Designing an antibody Fv against a ribosomal protein of the eL8/eL30 family

How does an antibody grip a surface where charge and grease lie side by side? The target, a ribosomal protein eL8/eL30/eS12/Gadd45 domain-containing protein, presents arginines and lysines among nonpolar side chains. Covering such a site strips water from both kinds, and charged groups give up their water reluctantly.

The target sequence: MNLLGLATRARKTVSGTELVIGEIKKGKLKCIIIASDLAENSHKEVLAALNDRPIPVVDAFSADEISQAVGKRRKVLALTDQGFAKALLAKIKEGV

The starting design: VH: QVQLQQWGAGLLKPSETLSLTCAVYGGSFSDSVLSWIRQPPGKGLEWIGEINPFRSPNYNPSLKSRVTMSVDTSKNQFSLKVSSVTAADTAVYFCARFDLRDLAKEVWGKGTTVTVSS VL: QSVLTQPPSASGTPGQRVSISCSGSSSNIGNEDVWWYQQLPGTAPKLLIFYDNKRPSGVPDRFSGSKSGTSASLAISGLRSEDEADYYCAAWDVSLDADVFGTGTKVTVL

Co-folded model of the target and the binder:
């Protein structure tokens, strides 16, 4: 059981490149997860939409790892809950 | 089998605070999302809010200024308060529990009728 | 205005198929999973369908869900008198940061 799966089932995720980009400016995103193997153009599109906003970006997981954790094919995901975001970032610092 | 029992005052005057409690039996409190939903007489369901496993509340924006939810893990209970009630808050109030490990096991309480006098 | 719109009623005779639509937007059904609830008269809602089309254990397979674009549908095949109830769709709305319920459909078995 992993934090991305729990967050998804708790409805604390926004998924898909288009929806994540559209939600960036609304200030609700606490962390963005970009697949480590995301196509370069899509990766640039997400980063350009950030426009230096201080939203943490995690790129430590492949699209397959993200998809398995959330139960759907996803390459871009965002967390909308600070508790889940802090827990995920802490696990990444620990090397999990 | 997880079961929910709920209780609280059912008759209020305008401006009072609605207070309801829901107890969880036969199941873990961990990895649960705990919710309140209401249904005015003859009308549909309205989500009030939830508390996730990290104790972060999330409330219906139309009610957010008046709503507080809390959890007492030692008693396996969670509560709803709605301040400054009016006749529009008259409804049946349901508690619900989402099991994040198995969403198919979502359960609801039987409901508590709350009437706010006009 | 309601975020998720359903027809107020639907009816059929025993054995028929009844479908209930749920119309939403890209901020909810278009990007979030759809849940369906059955509410028998005088009772609490019960989960009928989750994740667009999955059934909990104990829900008959004559109940099925589907989704296309920003709309979802619940189908009841082989309609029975015990299916007479109110049915609600639900989905998370990412713009509102809230769960939203459909307006509800009363199914009558003739």
């Amino acid at each position: 059981m992993n934090l991305l799966g729990l967050a998804t089932r708790a409805r604390k995720t926004v998924s898909g490149t288009e929806l994540v980009i559209g939600e960036i400016k609304k200030g609700k995103l606490k962390c963005i997860i970009i697949a480590s193997d995301l196509a370069e153009n899509s990766h640039k599109e997400v980063l350009a939409a950030l426009n230096d906003r201080p939203i943490p970006v995690v790129d430590a997981f492949s699209a397959d790892e993200i998809s398995q954790a959330v139960g759907k094919r996803r390459k871009v995901l965002a967390l909308t809950d600070q508790g889940f975001a802090k827990a995920l970032l802490a696990k990444i610092k620990e090397g999990v | 089998q997880v079961q929910l029992q709920q209780w609280g005052a059912g008759l209020l005057k305008p401006s009072e605070t609605l207070s309801l409690t829901c107890a969880v039996y036969g199941g873990s409190f961990s990895d649960s999302v705990l919710s309140w939903i209401r249904q005015p007489p003859g009308k549909g369901l309205e989500w009030i809010g939830e508390i996730n496993p990290f104790r972060s509340p999330n409330y219906n924006p139309s009610l957010k200024s008046r709503v507080t939810m809390s959890v007492d893990t030692s008693k396996n209970q969670f509560s709803l308060k709605v301040s400054s009630v009016t006749a529009a808050d008259t409804a049946v109030y349901f508690c619900a529990r989402f099991d994040l490990r198995d969403l198919a096991k979502e359960v609801w309480g039987k409901g508590t009728t709350v009437t706010v006098s006009s | 205005q309601s975020v998720l719109t359903q027809p107020p009623s639907a009816s059929g005779t025993p054995g028929q198929r009844v479908s209930i639509s749920c119309s939403g937007s890209s901020s909810n059904i278009g990007n979030e999973d759809v849940w369906w609830y059955q509410q028998l008269p005088g009772t609490a809602p019960k989960l009928l369908i989750f994740y667009d089309n999955k059934r909990p254990s104990g829900v008959p397979d004559r109940f099925s869900g589907s989704k296309s674009g920003t709309s979802a549908s619940l189908a009841i095949s082989g309609l029975r008198s015990e299916d007479e109830a109110d049915y609600y769709c639900a989905a998370w709305d990412v713009s509102l940061d809230a769960d939203v319920f459909g307006t509800g459909t009363k199914v009558t078995v003739l």

H: and L: mark the antibody's heavy and light chains, and residues without a prefix belong to the target. Numbering runs sequentially along each chain. Every structure and outcome here is computed, with no laboratory measurement behind any verdict.

What happens with H:P53F/H:F54I? In CDR-H2, H:P53 only grazes F84, while H:F54 rests against L3 and the helical residues G83, F84 and A87.

Prediction: Very harmful, and the starting design stays. The variant cannot be placed reliably on the target. Losing the proline may reshape the loop, or the branched isoleucine may fit the helix poorly, but the two effects cannot be separated.

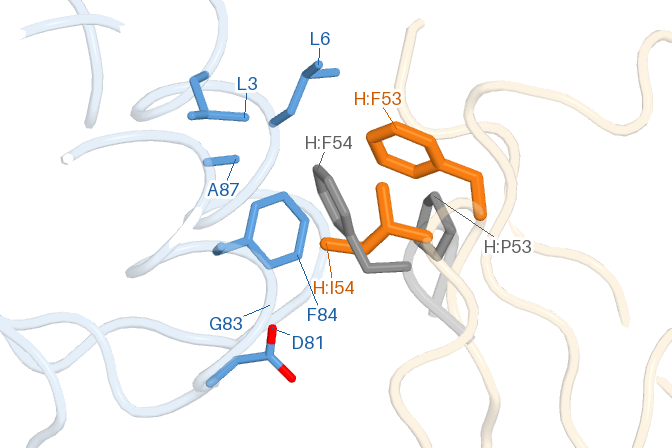
H:P53F/H:F54I near L3, G83, F84 and A87, with old side chains in gray, new ones in orange and target residues in blue. Only one of the repeated predictions is pictured each time, with dashes for its possible hydrogen bonds; the discussion ignores those that don't recur across predictions.

Would a ring suit the place where L:N31, in CDR-L1, leans on the helical L19? The change is L:N31H.

Prediction: Harmful. No dependable complex emerges to show the new contacts. Histidine is larger than asparagine and may fit less comfortably beside the leucine.

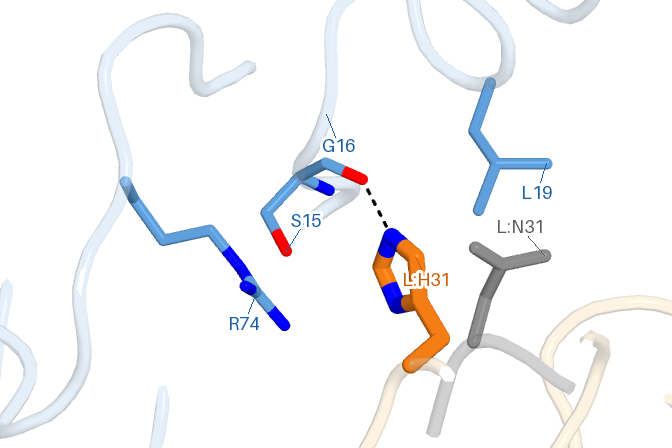
L:N31H beside S15, G16, L19 and R74.

How does H:F54Y/H:L100D fare? It adds a hydroxyl to the ring lying against F84, and puts an acid where H:L100 of CDR-H3 touches L6, R9 and A10 and makes a backbone hydrogen bond to R9.

Prediction: Affinity is expected to be much lower, and the binding geometry is uncertain. Both changes bring polar groups into packing contacts, where shedding water is probably costly. Either could be responsible.

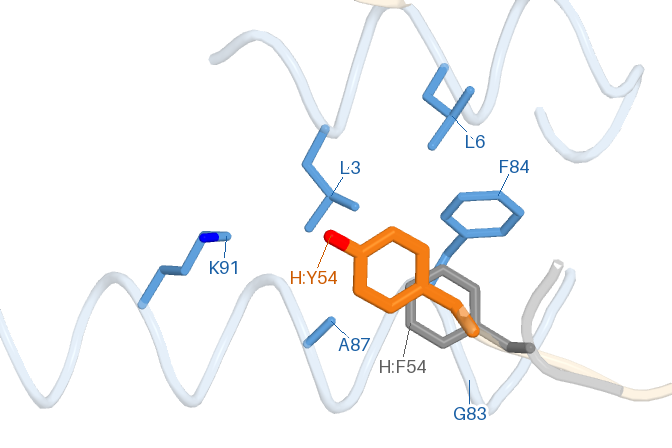
H:F54Y among L3, G83, F84 and A87.

H:E50, in CDR-H2, forms a salt bridge with K12 in a target loop. What does H:E50W do?

Prediction: The change is very harmful, leaving no trustworthy arrangement of the partners. Tryptophan removes the charge that matches the lysine and adds considerable bulk, and both may matter.

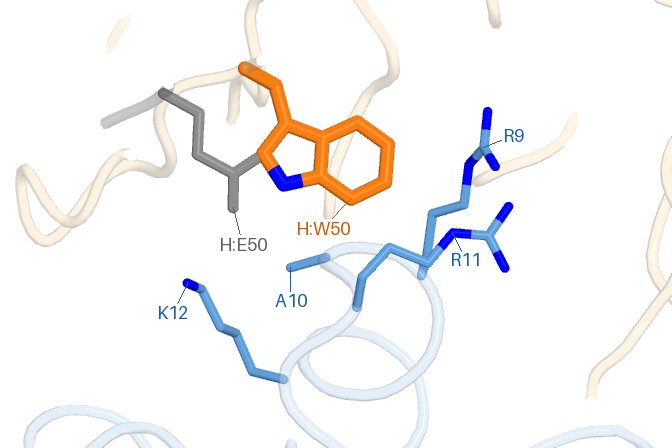
H:E50W with R9, A10, R11 and K12.

On the same target loop, R11 pairs with the carboxylate of L:D99 in CDR-L3. Aromatic rings can also associate with arginine, so what follows from L:D99Y?

Prediction: Computed affinity is lower than for the starting design. The tyrosine's contacts are unresolved, but it may be too large to meet R11 as the short aspartate does.

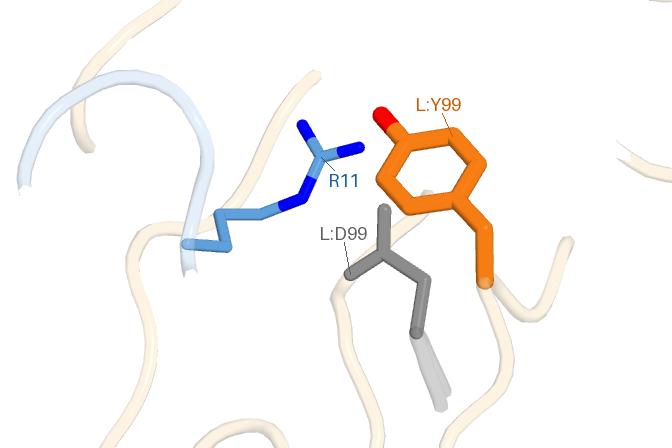
L:D99Y next to R11.

What is one more carbon worth in L:V94I? This CDR-L3 valine sits against V14, on a strand, and L19, with a backbone hydrogen bond to K28.

Prediction: Helpful, making this variant the best design so far. The bond to K28 remains, yet steady packing on V14 and L19 disappears, as do the contact of H:L100 with L6 and a salt bridge from L:D33 to K72. Isoleucine offers more nonpolar surface, but the contacts do not explain the gain.

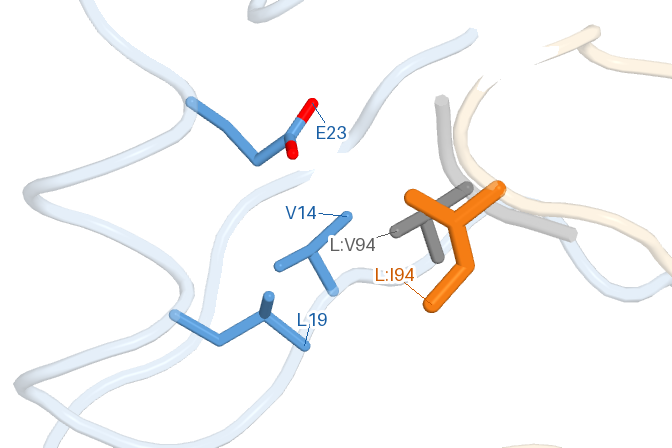
L:V94I near V14, L19 and E23.

With L:V94I carried forward, H:E50 forms salt bridges with both R11 and K12. What comes of H:E50Y?

Prediction: Modelled affinity is much lower, and no convincing complex forms. Tyrosine and tryptophan both trade an acid for a large ring. The lost charge pairing is a likely cause, although crowding could contribute.

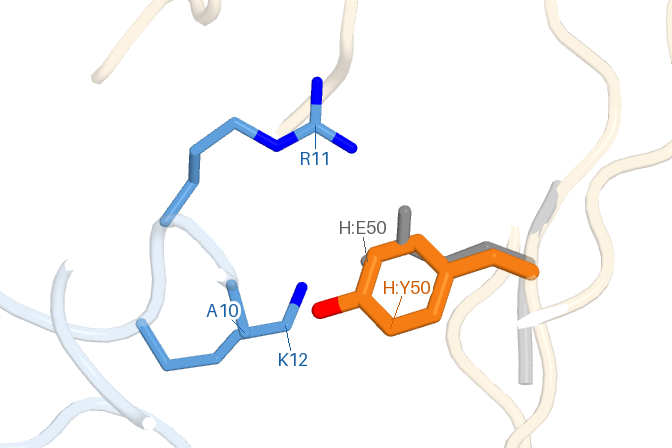
H:E50Y overlaid on the earlier design's pose, near A10, R11 and K12.

L:D99 still holds its salt bridge to R11. How does the broad indole of L:D99W compare?

Prediction: Very harmful. Its position against the target cannot be established. Taken with the tyrosine variant, this suggests that a large aromatic is a poor substitute for a compact polar partner of R11.

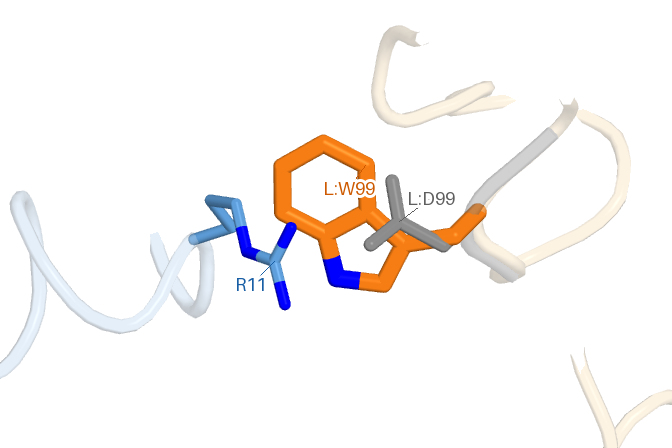
L:D99W superimposed on the earlier design's pose, beside R11.

The only steady contact of L:I94 is its backbone hydrogen bond to K28. What happens when L:I94A trims the side chain to a methyl group?

Prediction: Expected affinity is much lower, with no reliable binding mode. Alanine can make the same backbone bond, so the side chain seems to matter too, perhaps by filling space near V14 and L19 or by supporting the loop.

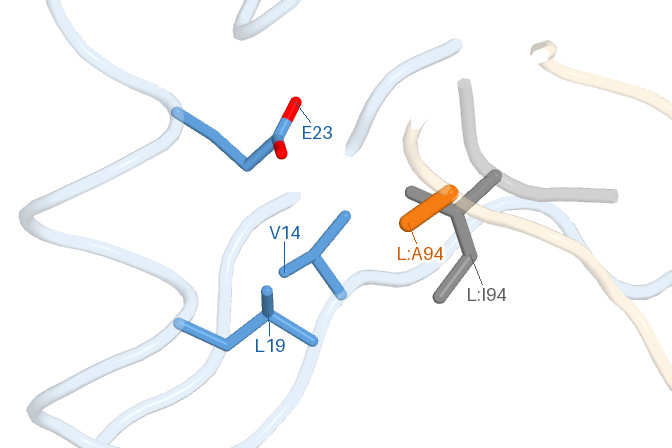
L:I94A with V14, L19 and E23.

H:L100 lies against R9 and A10 and bonds to R9 through the backbone. What if H:L100E offers that arginine an acid?

Prediction: The change is very harmful, and the new contacts remain unknown. An arginine has a hydrocarbon stem as well as a charged tip. Leucine probably covers that stem and the neighboring alanine, a setting in which a carboxylate would lose water without gaining a partner.

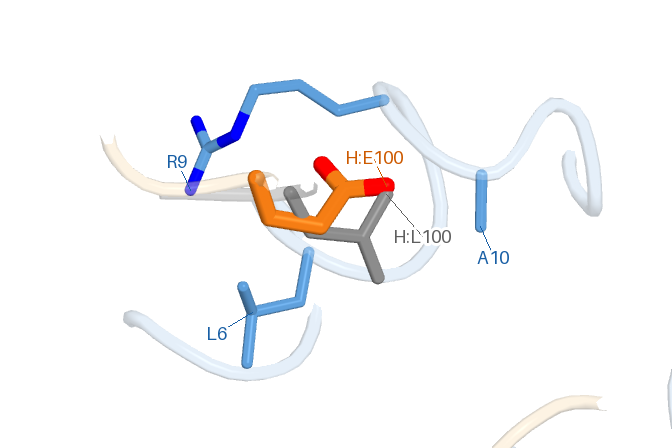
H:L100E placed on the earlier design's pose, by L6, R9 and A10.

H:P57, in CDR-H2, makes no lasting contact with the target. What should we expect of H:P57T?

Prediction: Helpful, so it joins L:V94I in the best design so far. Threonine makes no lasting contact either, and H:F98 stops packing against R11. Replacing proline may let the loop settle differently, though the contacts themselves offer no explanation.

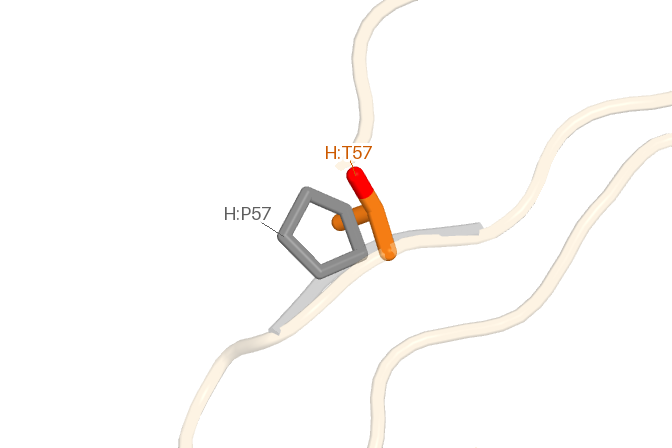
H:P57T, with no target residue near enough to be drawn.

H:F54 now covers G83, F84 and A87. What happens when H:F54N puts an amide in place of the ring?

Prediction: Modelled affinity is much lower, and the complex is too uncertain to read. A small polar side chain is probably a poor cover for this nonpolar face of the helix.

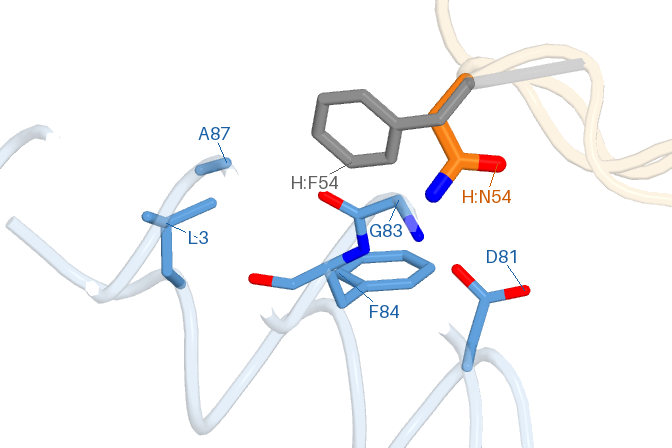
H:F54N laid over the earlier design's pose, near D81, G83, F84 and A87.

In the best design so far, L:I94 rests on V14, while L:D99 both packs and pairs its charge with R11. What is the effect of L:I94R/L:D99Q?

Prediction: Harmless, with about the same computed affinity, and neither change is kept. L:R94 makes a backbone hydrogen bond to K28, and L:Q99 hydrogen-bonds to R11. A neutral polar partner may be enough for R11, and arginine's long stem may supply bulk that alanine lacks. A gain from one change could also mask a loss from the other.

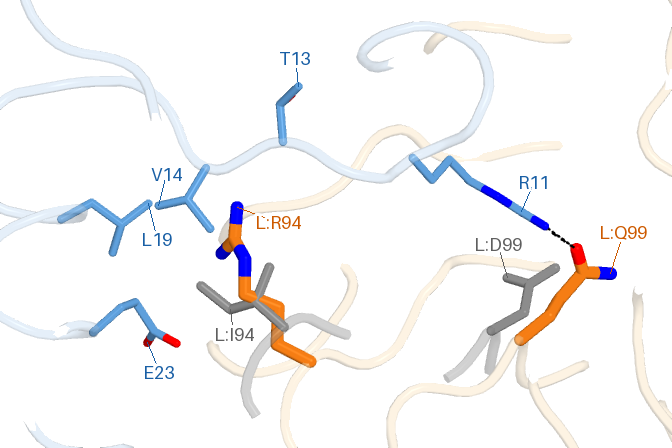
L:I94R/L:D99Q among R11, T13, V14, L19 and E23.

How does H:F54L/L:Y51E fare? It swaps the ring on G83, F84 and A87 for an aliphatic chain, and places an acid where L:Y51 of CDR-L2 just brushes R9.

Prediction: Helpful, and both changes enter the best design so far. H:L54 lies against G83 and F84, while L:E51 has no persistent contact. Leucine keeps the position nonpolar and may fit the helix more easily, and the glutamate may attract the target's basic residues from a distance. Neither can be credited alone.

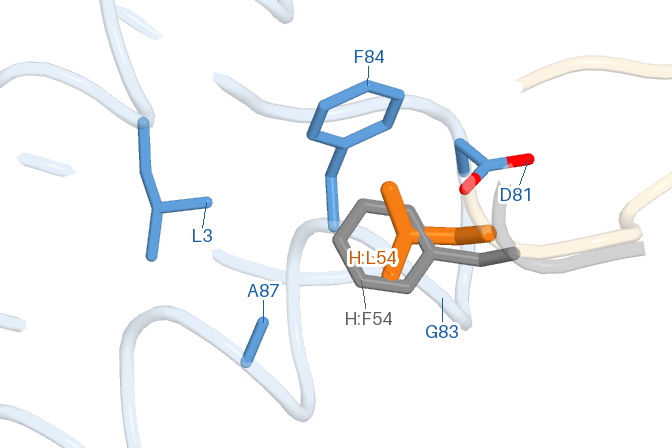
H:F54L beside L3, D81, G83, F84 and A87.

H:L100 still covers R9 and A10 and keeps its backbone bond to R9, while L:A91, in CDR-L3, makes only glancing contact with R11. What follows from H:L100F/L:A91D?

Prediction: Very harmful, with no dependable picture of the interface. The ring may be too bulky for the leucine's place, or the new acid may be buried without a well-placed partner. The variant cannot tell us which.

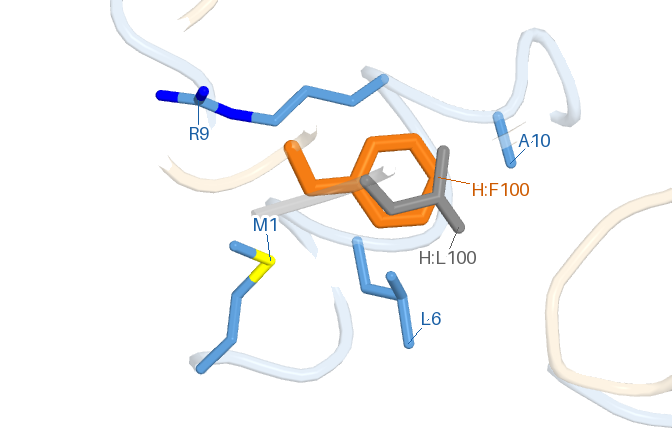
H:L100F near M1, L6, R9 and A10.

The best design overall carries H:F54L/H:P57T/L:Y51E/L:V94I. Its predicted affinity is much higher than that of the starting design, and its interface is modelled with confidence.

Its sequence: VH: QVQLQQWGAGLLKPSETLSLTCAVYGGSFSDSVLSWIRQPPGKGLEWIGEINPLRSTNYNPSLKSRVTMSVDTSKNQFSLKVSSVTAADTAVYFCARFDLRDLAKEVWGKGTTVTVSS VL: QSVLTQPPSASGTPGQRVSISCSGSSSNIGNEDVWWYQQLPGTAPKLLIFEDNKRPSGVPDRFSGSKSGTSASLAISGLRSEDEADYYCAAWDISLDADVFGTGTKVTVL

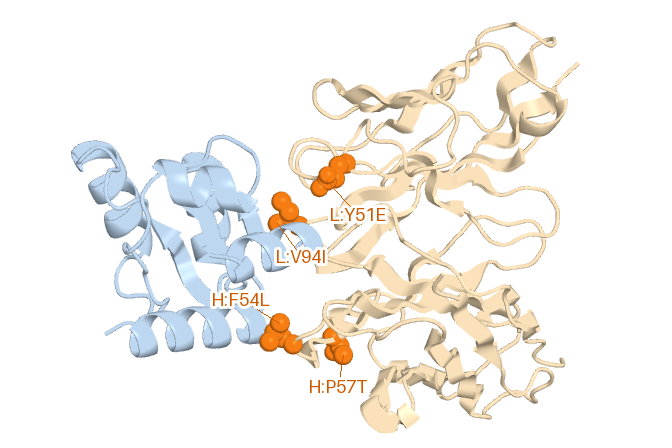
The whole final complex, with the target in pale blue, the antibody in pale orange and the side chains that differ from the start as orange spheres.

What, then, does this target want from a binder? At its basic loop, the predictions favor an acid at H:E50 to pair with R11 and K12, and a polar partner for R11 at L:D99. Glutamine was tolerated in the latter place, though tested only alongside a second change. Around these, they favor aliphatic side chains of moderate size: H:L54 on G83 and F84, H:L100 on R9 and A10, and L:I94 on V14. Beside L19, they prefer L:N31 to histidine, and just outside the contact surface they prefer H:T57 to proline.

Other contacts in the final model come from residues that were never varied. H:N52 and H:S56 hydrogen-bond to D81, H:N58 bonds to K12, and L:S95 makes a backbone bond to K28, while L:W92 and H:L103 lie against R11 and R9 respectively.

The predictions argue against large aromatics in place of H:E50 or L:D99, an acid at H:L100, a small polar residue at H:L54, and trimming L:I94 to alanine. Before offering an arginine an opposite charge, ask whether the position faces its charged tip or its hydrocarbon stem.